The target was the heme-degrading monooxygenase HmoA from Geodermatophilaceae. Its binding site spanned a helical surface and the neighbouring strand and loop.

Target sequence: MMTVLTTSKLRPGGEAEWDAAMRERFESAQRKPGWVSGQLLTPEDDPLSRVIVGTWNSREDWMAWHDDPAFLEKRTLLERLESAPNVTRWFHVVADARAGG

Starting minibinder, 94 residues: MSTAERVSRLSDEQRERLIAAIDEQIEIIKRIIEAAANAPSTSRNDNLVQKALYALSDLKYMRMALRKKDPRAFEFAYNEYQKSRAQVLELLAQ

Folding the sequences together gives this model.
Amino acid sequence: MMTVLTTSKLRPGGEAEWDAAMRERFESAQRKPGWVSGQLLTPEDDPLSRVIVGTWNSREDWMAWHDDPAFLEKRTLLERLESAPNVTRWFHVVADARAGG
Amino acid sequence: MSTAERVSRLSDEQRERLIAAIDEQIEIIKRIIEAAANAPSTSRNDNLVQKALYALSDLKYMRMALRKKDPRAFEFAYNEYQKSRAQVLELLAQ
């Protein structure tokens, strides 16, 4: 199980549109094989930053998700609202603790 | 002349040659992804996998657009491919 963190920097004024597009991407991605969970985060001190947290059963499942034709179209919208290229990092999940269980 | 206009004027033979060239680039990008994904996980290698996946998606969309004879869809993906290709090349140079 692996978690992917992607850091995005948004263009001023694009936040609401970008957030809406990313929520739609989460809705699509959660129906793909291997999706586990996701979070969209913003630092309290930088309203133009976003951290996208996606956990997948495998790197192969995450890679295969990029074959969806809808991925390119949504990516283009998101990138238009961003001020710099995204930065991505992979993490092996070494512990996974959740409330209530 | 726009990319969409150039694509709309292709003969069937020219279109097939362009698809073959795209398939060749797809194989190159797949090799880059495989090499980066099997390398140690670093910031550079993780980003390289991500940006090469973008380039692969763009190339597959370009190929689909040619098969459907949709010049506007091709131009859309071609412009995105220029961006993703540049990002891949930048990371490869690191």

The binder's third helix supplied most of the starting interface, flanked by its second and fourth. Each mutant was made from, and compared with, the best design at that point, called the parent. All structures and outcomes reflect a computational prediction of the interface rather than a laboratory measurement.

For Leu89Glu, in the fourth helix, predicted binding was about unchanged relative to the parent. Neither side chain made steady contact with the target, which probably explains why a charge was tolerated there. The swap was not kept.

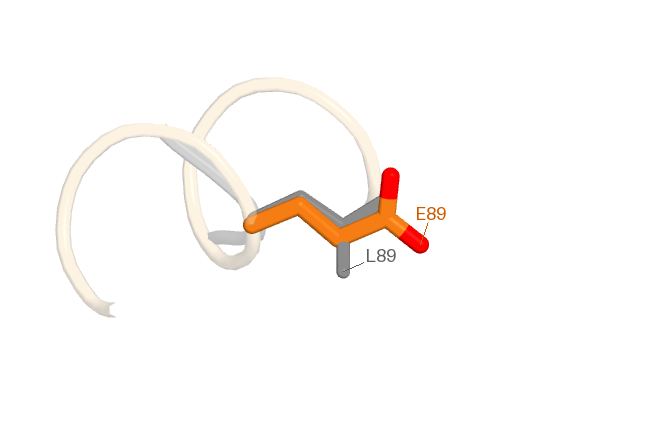
Leu89Glu, with the old side chain in gray and the new in orange; target residues, blue in close-ups, are too distant to appear here. In every panel, a dashed line is a polar contact in that particular model; the text counts only contacts that most of the models share.

Applied to the parent, Gln50Glu with Gln87Glu was computed to be roughly neutral and was set aside. In the third helix, Glu50 still lay against target Trp62 and Thr88 but hydrogen-bonded to Thr88 instead of target His66. Binder position 87 only grazed target Pro85 in either form.

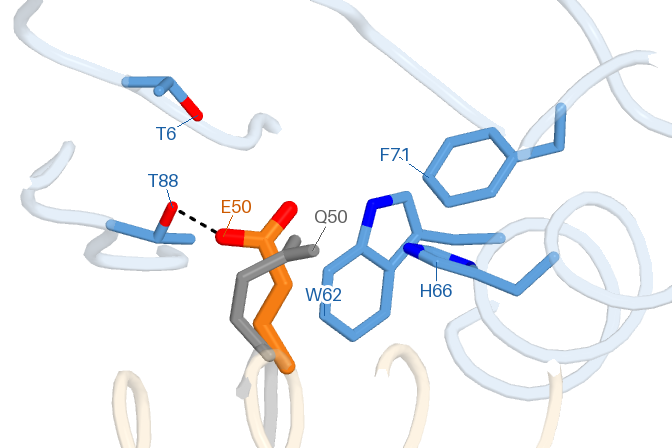
Gln50Glu beside target Trp62, His66 and Thr88.

The Ser41Glu mutant was expected to bind on par with the parent. The loop serine had only brushed target Arg89 and Trp90, whereas glutamate formed a salt bridge with target Arg59 and a hydrogen bond to target His92. These bonds may have merely repaid the cost of displacing water, and the parent stood.

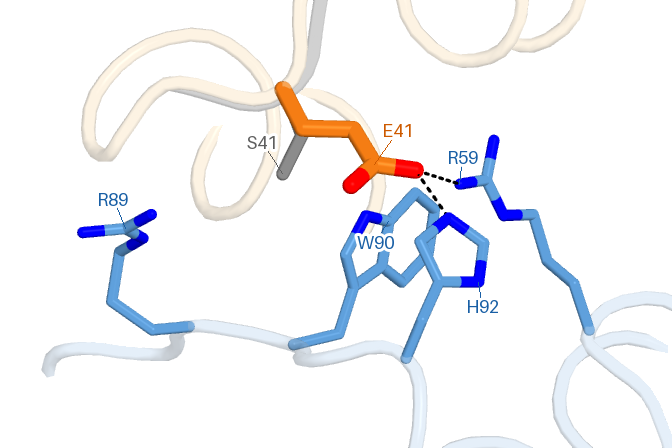
Ser41Glu with target Arg59, Arg89, Trp90 and His92.

The Ser43Arg and Glu80His double mutant and the parent were predicted to bind about equally. In the fourth helix, His80 removed a negative charge near target Glu79 and hydrogen-bonded to target Thr76. In the third, Arg43 placed a positive charge against target Arg89. A gain and a penalty may have cancelled, and neither swap was retained.

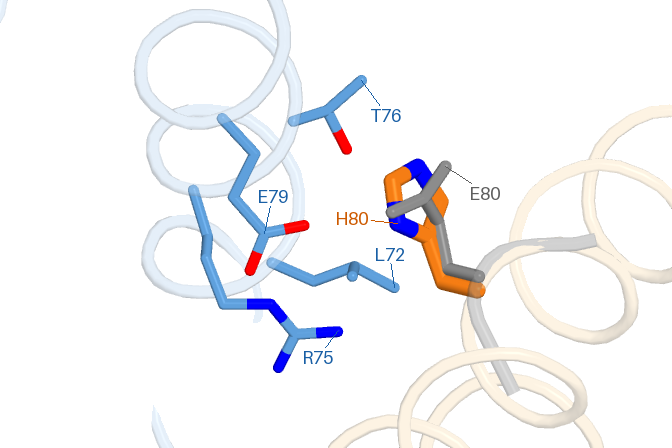
Glu80His among target Leu72, Arg75, Thr76 and Glu79.

Judged against the parent, Tyr54Lys greatly diminished predicted binding and was discarded. The third-helix tyrosine had rested against target His66, Phe71 and Arg75, where a flexible, positive lysine would probably replace the ring poorly. The mutant could not be placed reliably, so its contacts were unknown.

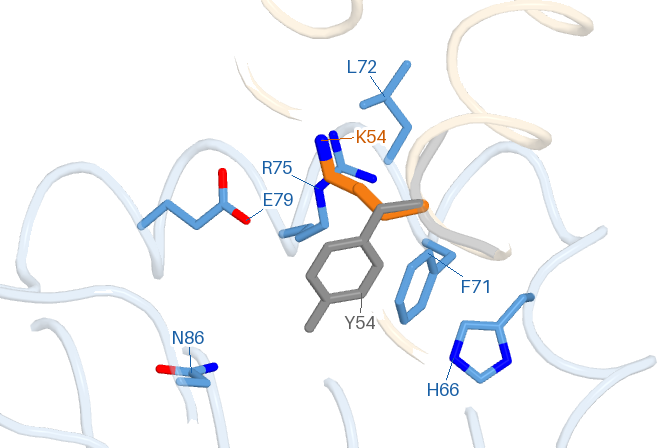
Tyr54Lys laid onto the parent's pose, near target His66, Phe71 and Arg75.

The binder with Asp58Gln fell far short of the parent in predicted binding and was dropped. The third-helix aspartate had formed a salt bridge with target Arg75, and no dependable binding arrangement emerged with glutamine. Either the lost charge or the longer side chain could have been responsible.

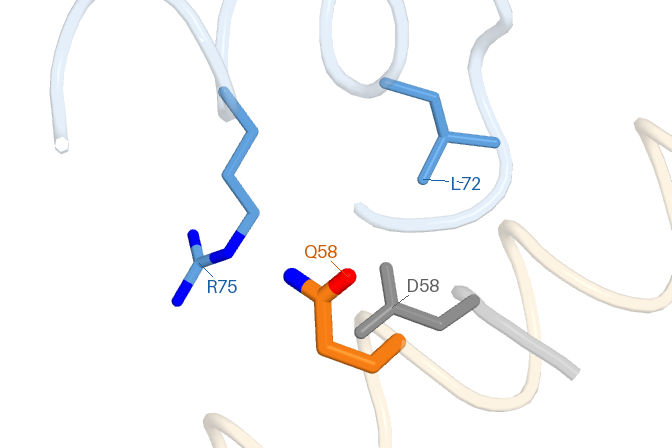
Asp58Gln beside target Leu72 and Arg75.

With Thr42Glu and Asp58Val together, computed binding was greatly weakened, and the parent was retained. The binder's loop Thr42 had scarcely reached target Arg89, while Asp58 had paired with target Arg75. Branched valine may have suited this helical site poorly, but the mutant's placement was uncertain and neither swap was tested alone.

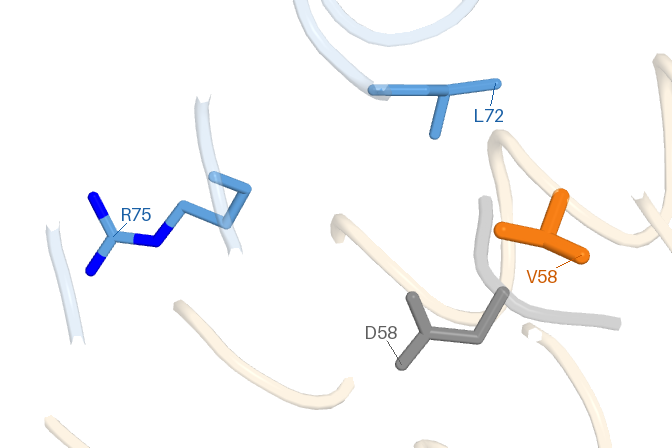
Asp58Val beside target Leu72 and Arg75.

Introduced into the parent, Asp46Glu favored predicted binding and was carried forward. This third-helix residue kept its packing against target Arg89 and Trp90 and its hydrogen bond to the Trp90 backbone, although the Arg89 salt bridge was absent from this model. Binder Gln50 switched its hydrogen bond from target His66 to Thr88. The longer side chain may have reached the strand more comfortably, but the contacts did not clearly explain the gain.

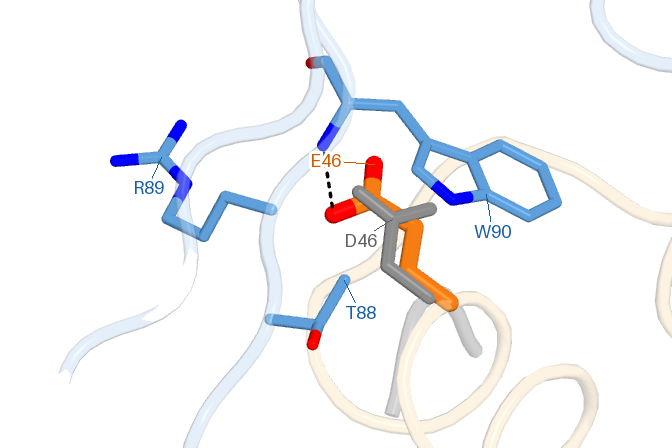
Asp46Glu with target Thr88, Arg89 and Trp90.

The Ile33Val mutant was expected to bind much like the new parent and was not adopted. Both second-helix side chains only skimmed target Met63, so shortening apparently cost little. A hydrogen bond from binder Lys51 to the target Asn86 backbone was also lost.

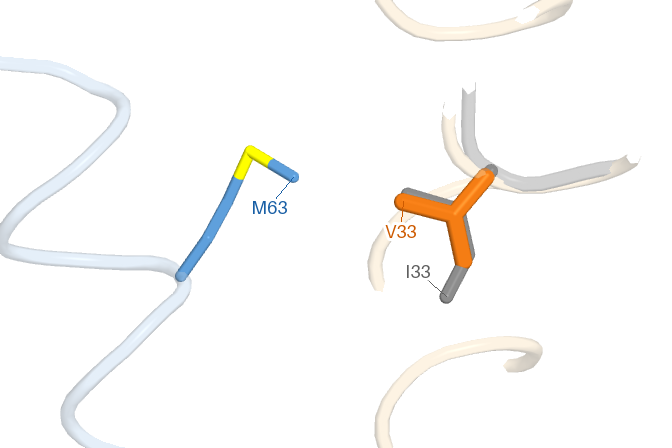
Ile33Val near target Met63.

Compared with the parent, the Ser43Glu and Asp58Ala double mutant was predicted to bind far more tightly, and it became the parent. Binder Ser43 had lacked steady contacts, whereas Glu43 lay against target Val87 and the oppositely charged Arg89. Binder Ala58 gave up the salt bridge to target Arg75 and met target Leu72. Nearby, binder Gln50 and Ser57 gained hydrogen bonds to target His66, while binder Tyr54 lost its His66 contact and its backbone bond to Arg75. The salt bridge was thus dispensable here, and small, helix-favoring alanine may have fitted where glutamine and valine had not. Neither swap could be credited alone.

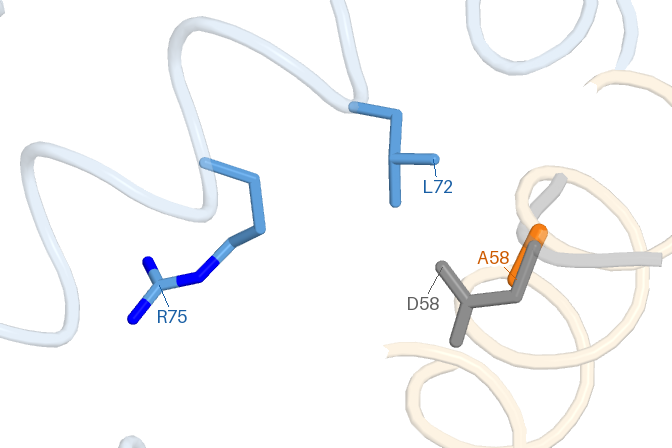
Asp58Ala beside target Leu72 and Arg75.

Against this parent, Asn47Ser with Gln50Glu diminished modelled binding and was rejected. Binder Asn47 had touched target Val87 and Thr88 and hydrogen-bonded to the Thr88 backbone, but the shorter serine made no lasting contact. Binder Glu50 bonded to Thr88 but lost glutamine's packing and its bond to target His66, and binder Glu43 and Glu46 also lost strand contacts. Since Gln50Glu had been tolerated earlier, Asn47Ser was the likelier cause, though the backgrounds differed.

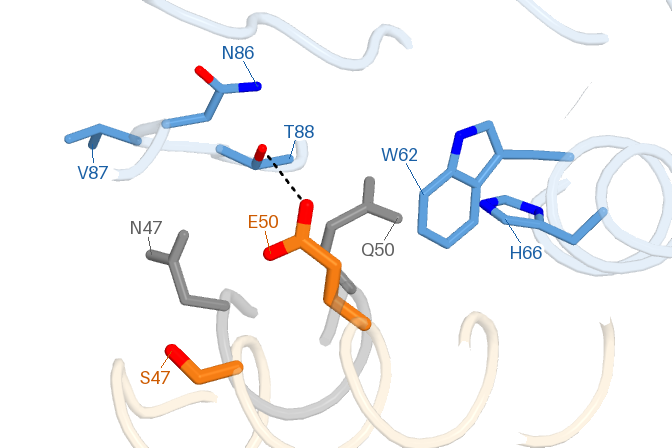
Gln50Glu and Asn47Ser with target Trp62, His66, Val87 and Thr88.

The binder with Phe76Leu was predicted to outbind the parent and replaced it. The fourth-helix phenylalanine had touched target Leu72, Glu73 and Thr76, while leucine touched only Thr76. Although some packing was lost elsewhere, binder Tyr54 gained hydrogen bonds to target Arg75 and Asn86, and binder Lys83 came against target Glu79. The smaller side chain may have let the helices settle more favorably.

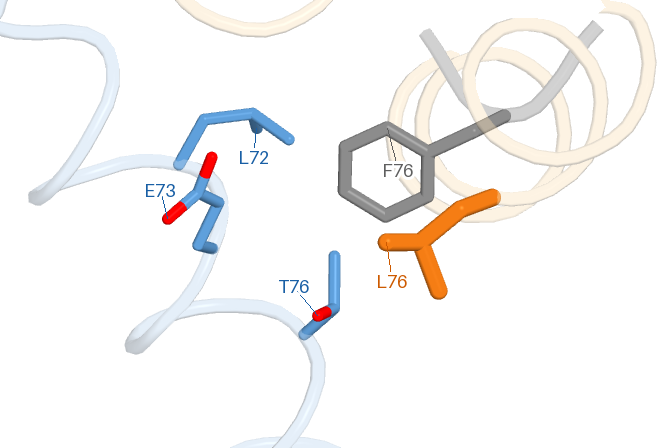
Phe76Leu facing target Leu72, Glu73 and Thr76.

For Tyr61Trp, predicted binding was sharply weakened relative to the parent, which stayed. The third-helix tyrosine had nestled against target Pro69, Leu72 and Glu73 and hydrogen-bonded to Glu73. Tryptophan, bulkier and without the hydroxyl, probably could not reproduce that fit, and no trustworthy complex was obtained.

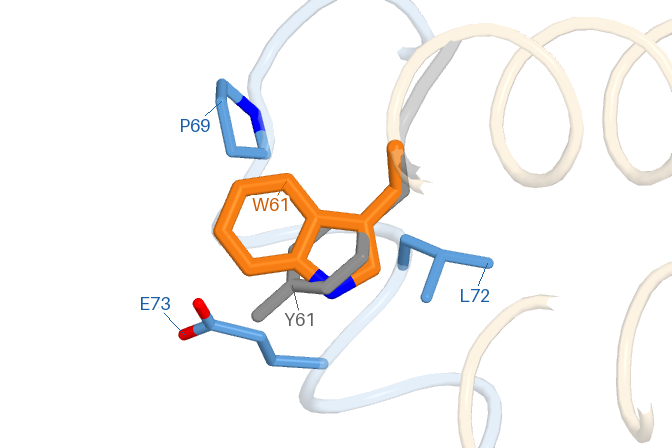
Tyr61Trp laid onto the parent's pose, near target Pro69, Leu72 and Glu73.

Applied together, Ala20Glu and Ile22Val were essentially neutral for computed binding and were not kept. Neither second-helix position steadily engaged the target before or after the swaps.

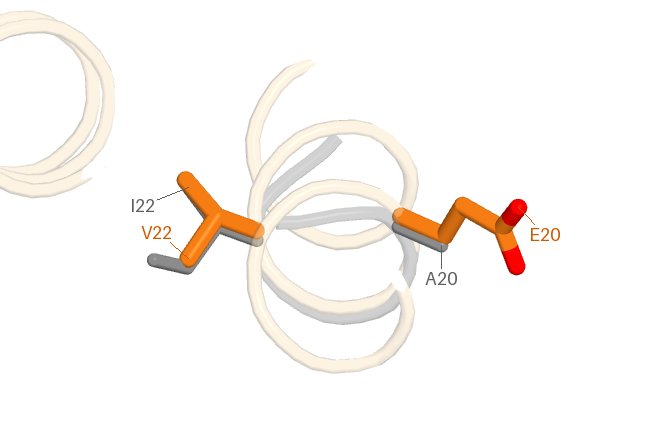
Ala20Glu and Ile22Val, with no target residue close enough to draw.

The Ser57Gln and Lys83Tyr mutant was expected to bind far more weakly than the parent and was discarded. In the third helix, Gln57 preserved serine's hydrogen bond to the target His66 backbone. In the fourth, Tyr83 still touched target Glu79 but could not form lysine's salt bridge. Binder Tyr54 also traded its side-chain bond to target Arg75 for a backbone one. Lost charge pairing, added bulk at position 57, or both may have caused the decline.

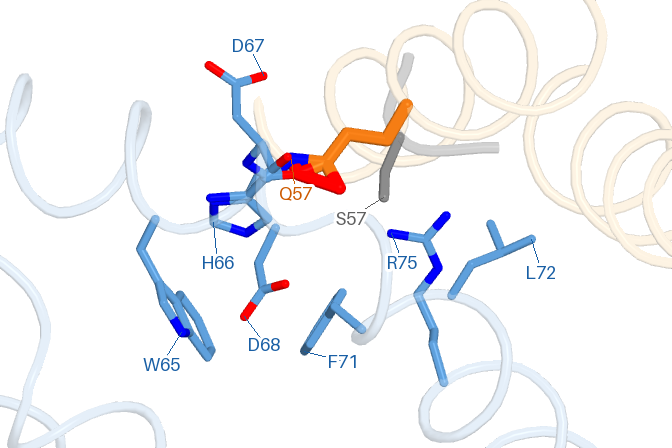
Ser57Gln among target His66, Asp67, Phe71 and Leu72.

Set beside the parent, the Lys83Arg mutant was predicted to bind about the same and was not adopted. Arginine preserved both the packing and the salt bridge with target Glu79, suggesting that either positive side chain served.

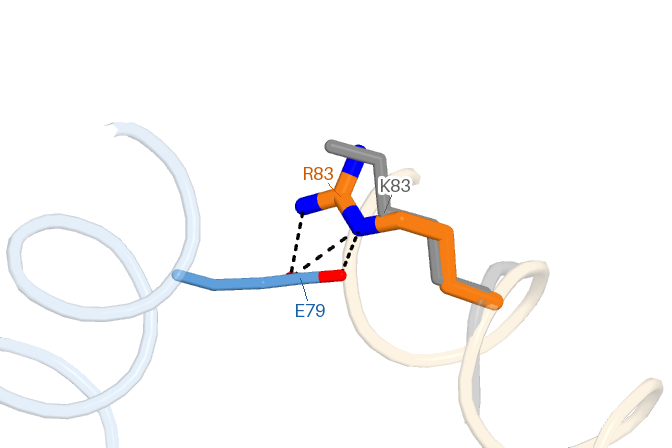
Lys83Arg opposite target Glu79.

The best design carried Ser43Glu, Asp46Glu, Asp58Ala and Phe76Leu, and its predicted binding was far better than that of the starting design.

Final sequence: MSTAERVSRLSDEQRERLIAAIDEQIEIIKRIIEAAANAPSTERNENLVQKALYALSALKYMRMALRKKDPRAFELAYNEYQKSRAQVLELLAQ

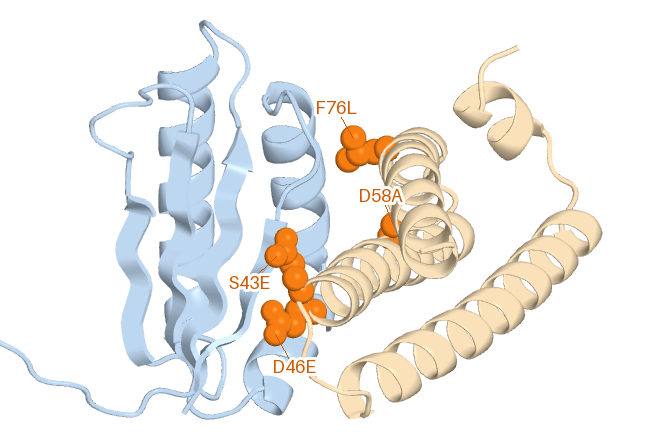
The final complex, with the target in pale blue, the binder in pale orange and the side chains changed from the start as orange spheres.

Overall, the predictions favored a binder whose third helix engaged both parts of the site. Along the target's Val87 to Trp90 strand, they favored binder Glu46 and Asn47, polar side chains able to reach its backbone, with Glu43 beside target Arg89. Against the helical surface, the favored binder placed Gln50 and Leu53 on target Trp62, Tyr54 on target Phe71 and Arg75, and Tyr61 on target Pro69, Leu72 and Glu73. It had small side chains at 57 and 58, although Ala58 was assessed only together with Glu43, and leucine rather than phenylalanine at 76. Positive residues at binder positions 60 and 83 paired with target Asp67 and Glu79, respectively.

The predictions argued against lysine at binder position 54, tryptophan at 61 and glutamine at 58, and against the pairs Thr42Glu with Asp58Val, Asn47Ser with Gln50Glu, and Ser57Gln with Lys83Tyr. Swaps away from the interface made little difference, and side-chain fit appeared to matter more than simply adding salt bridges.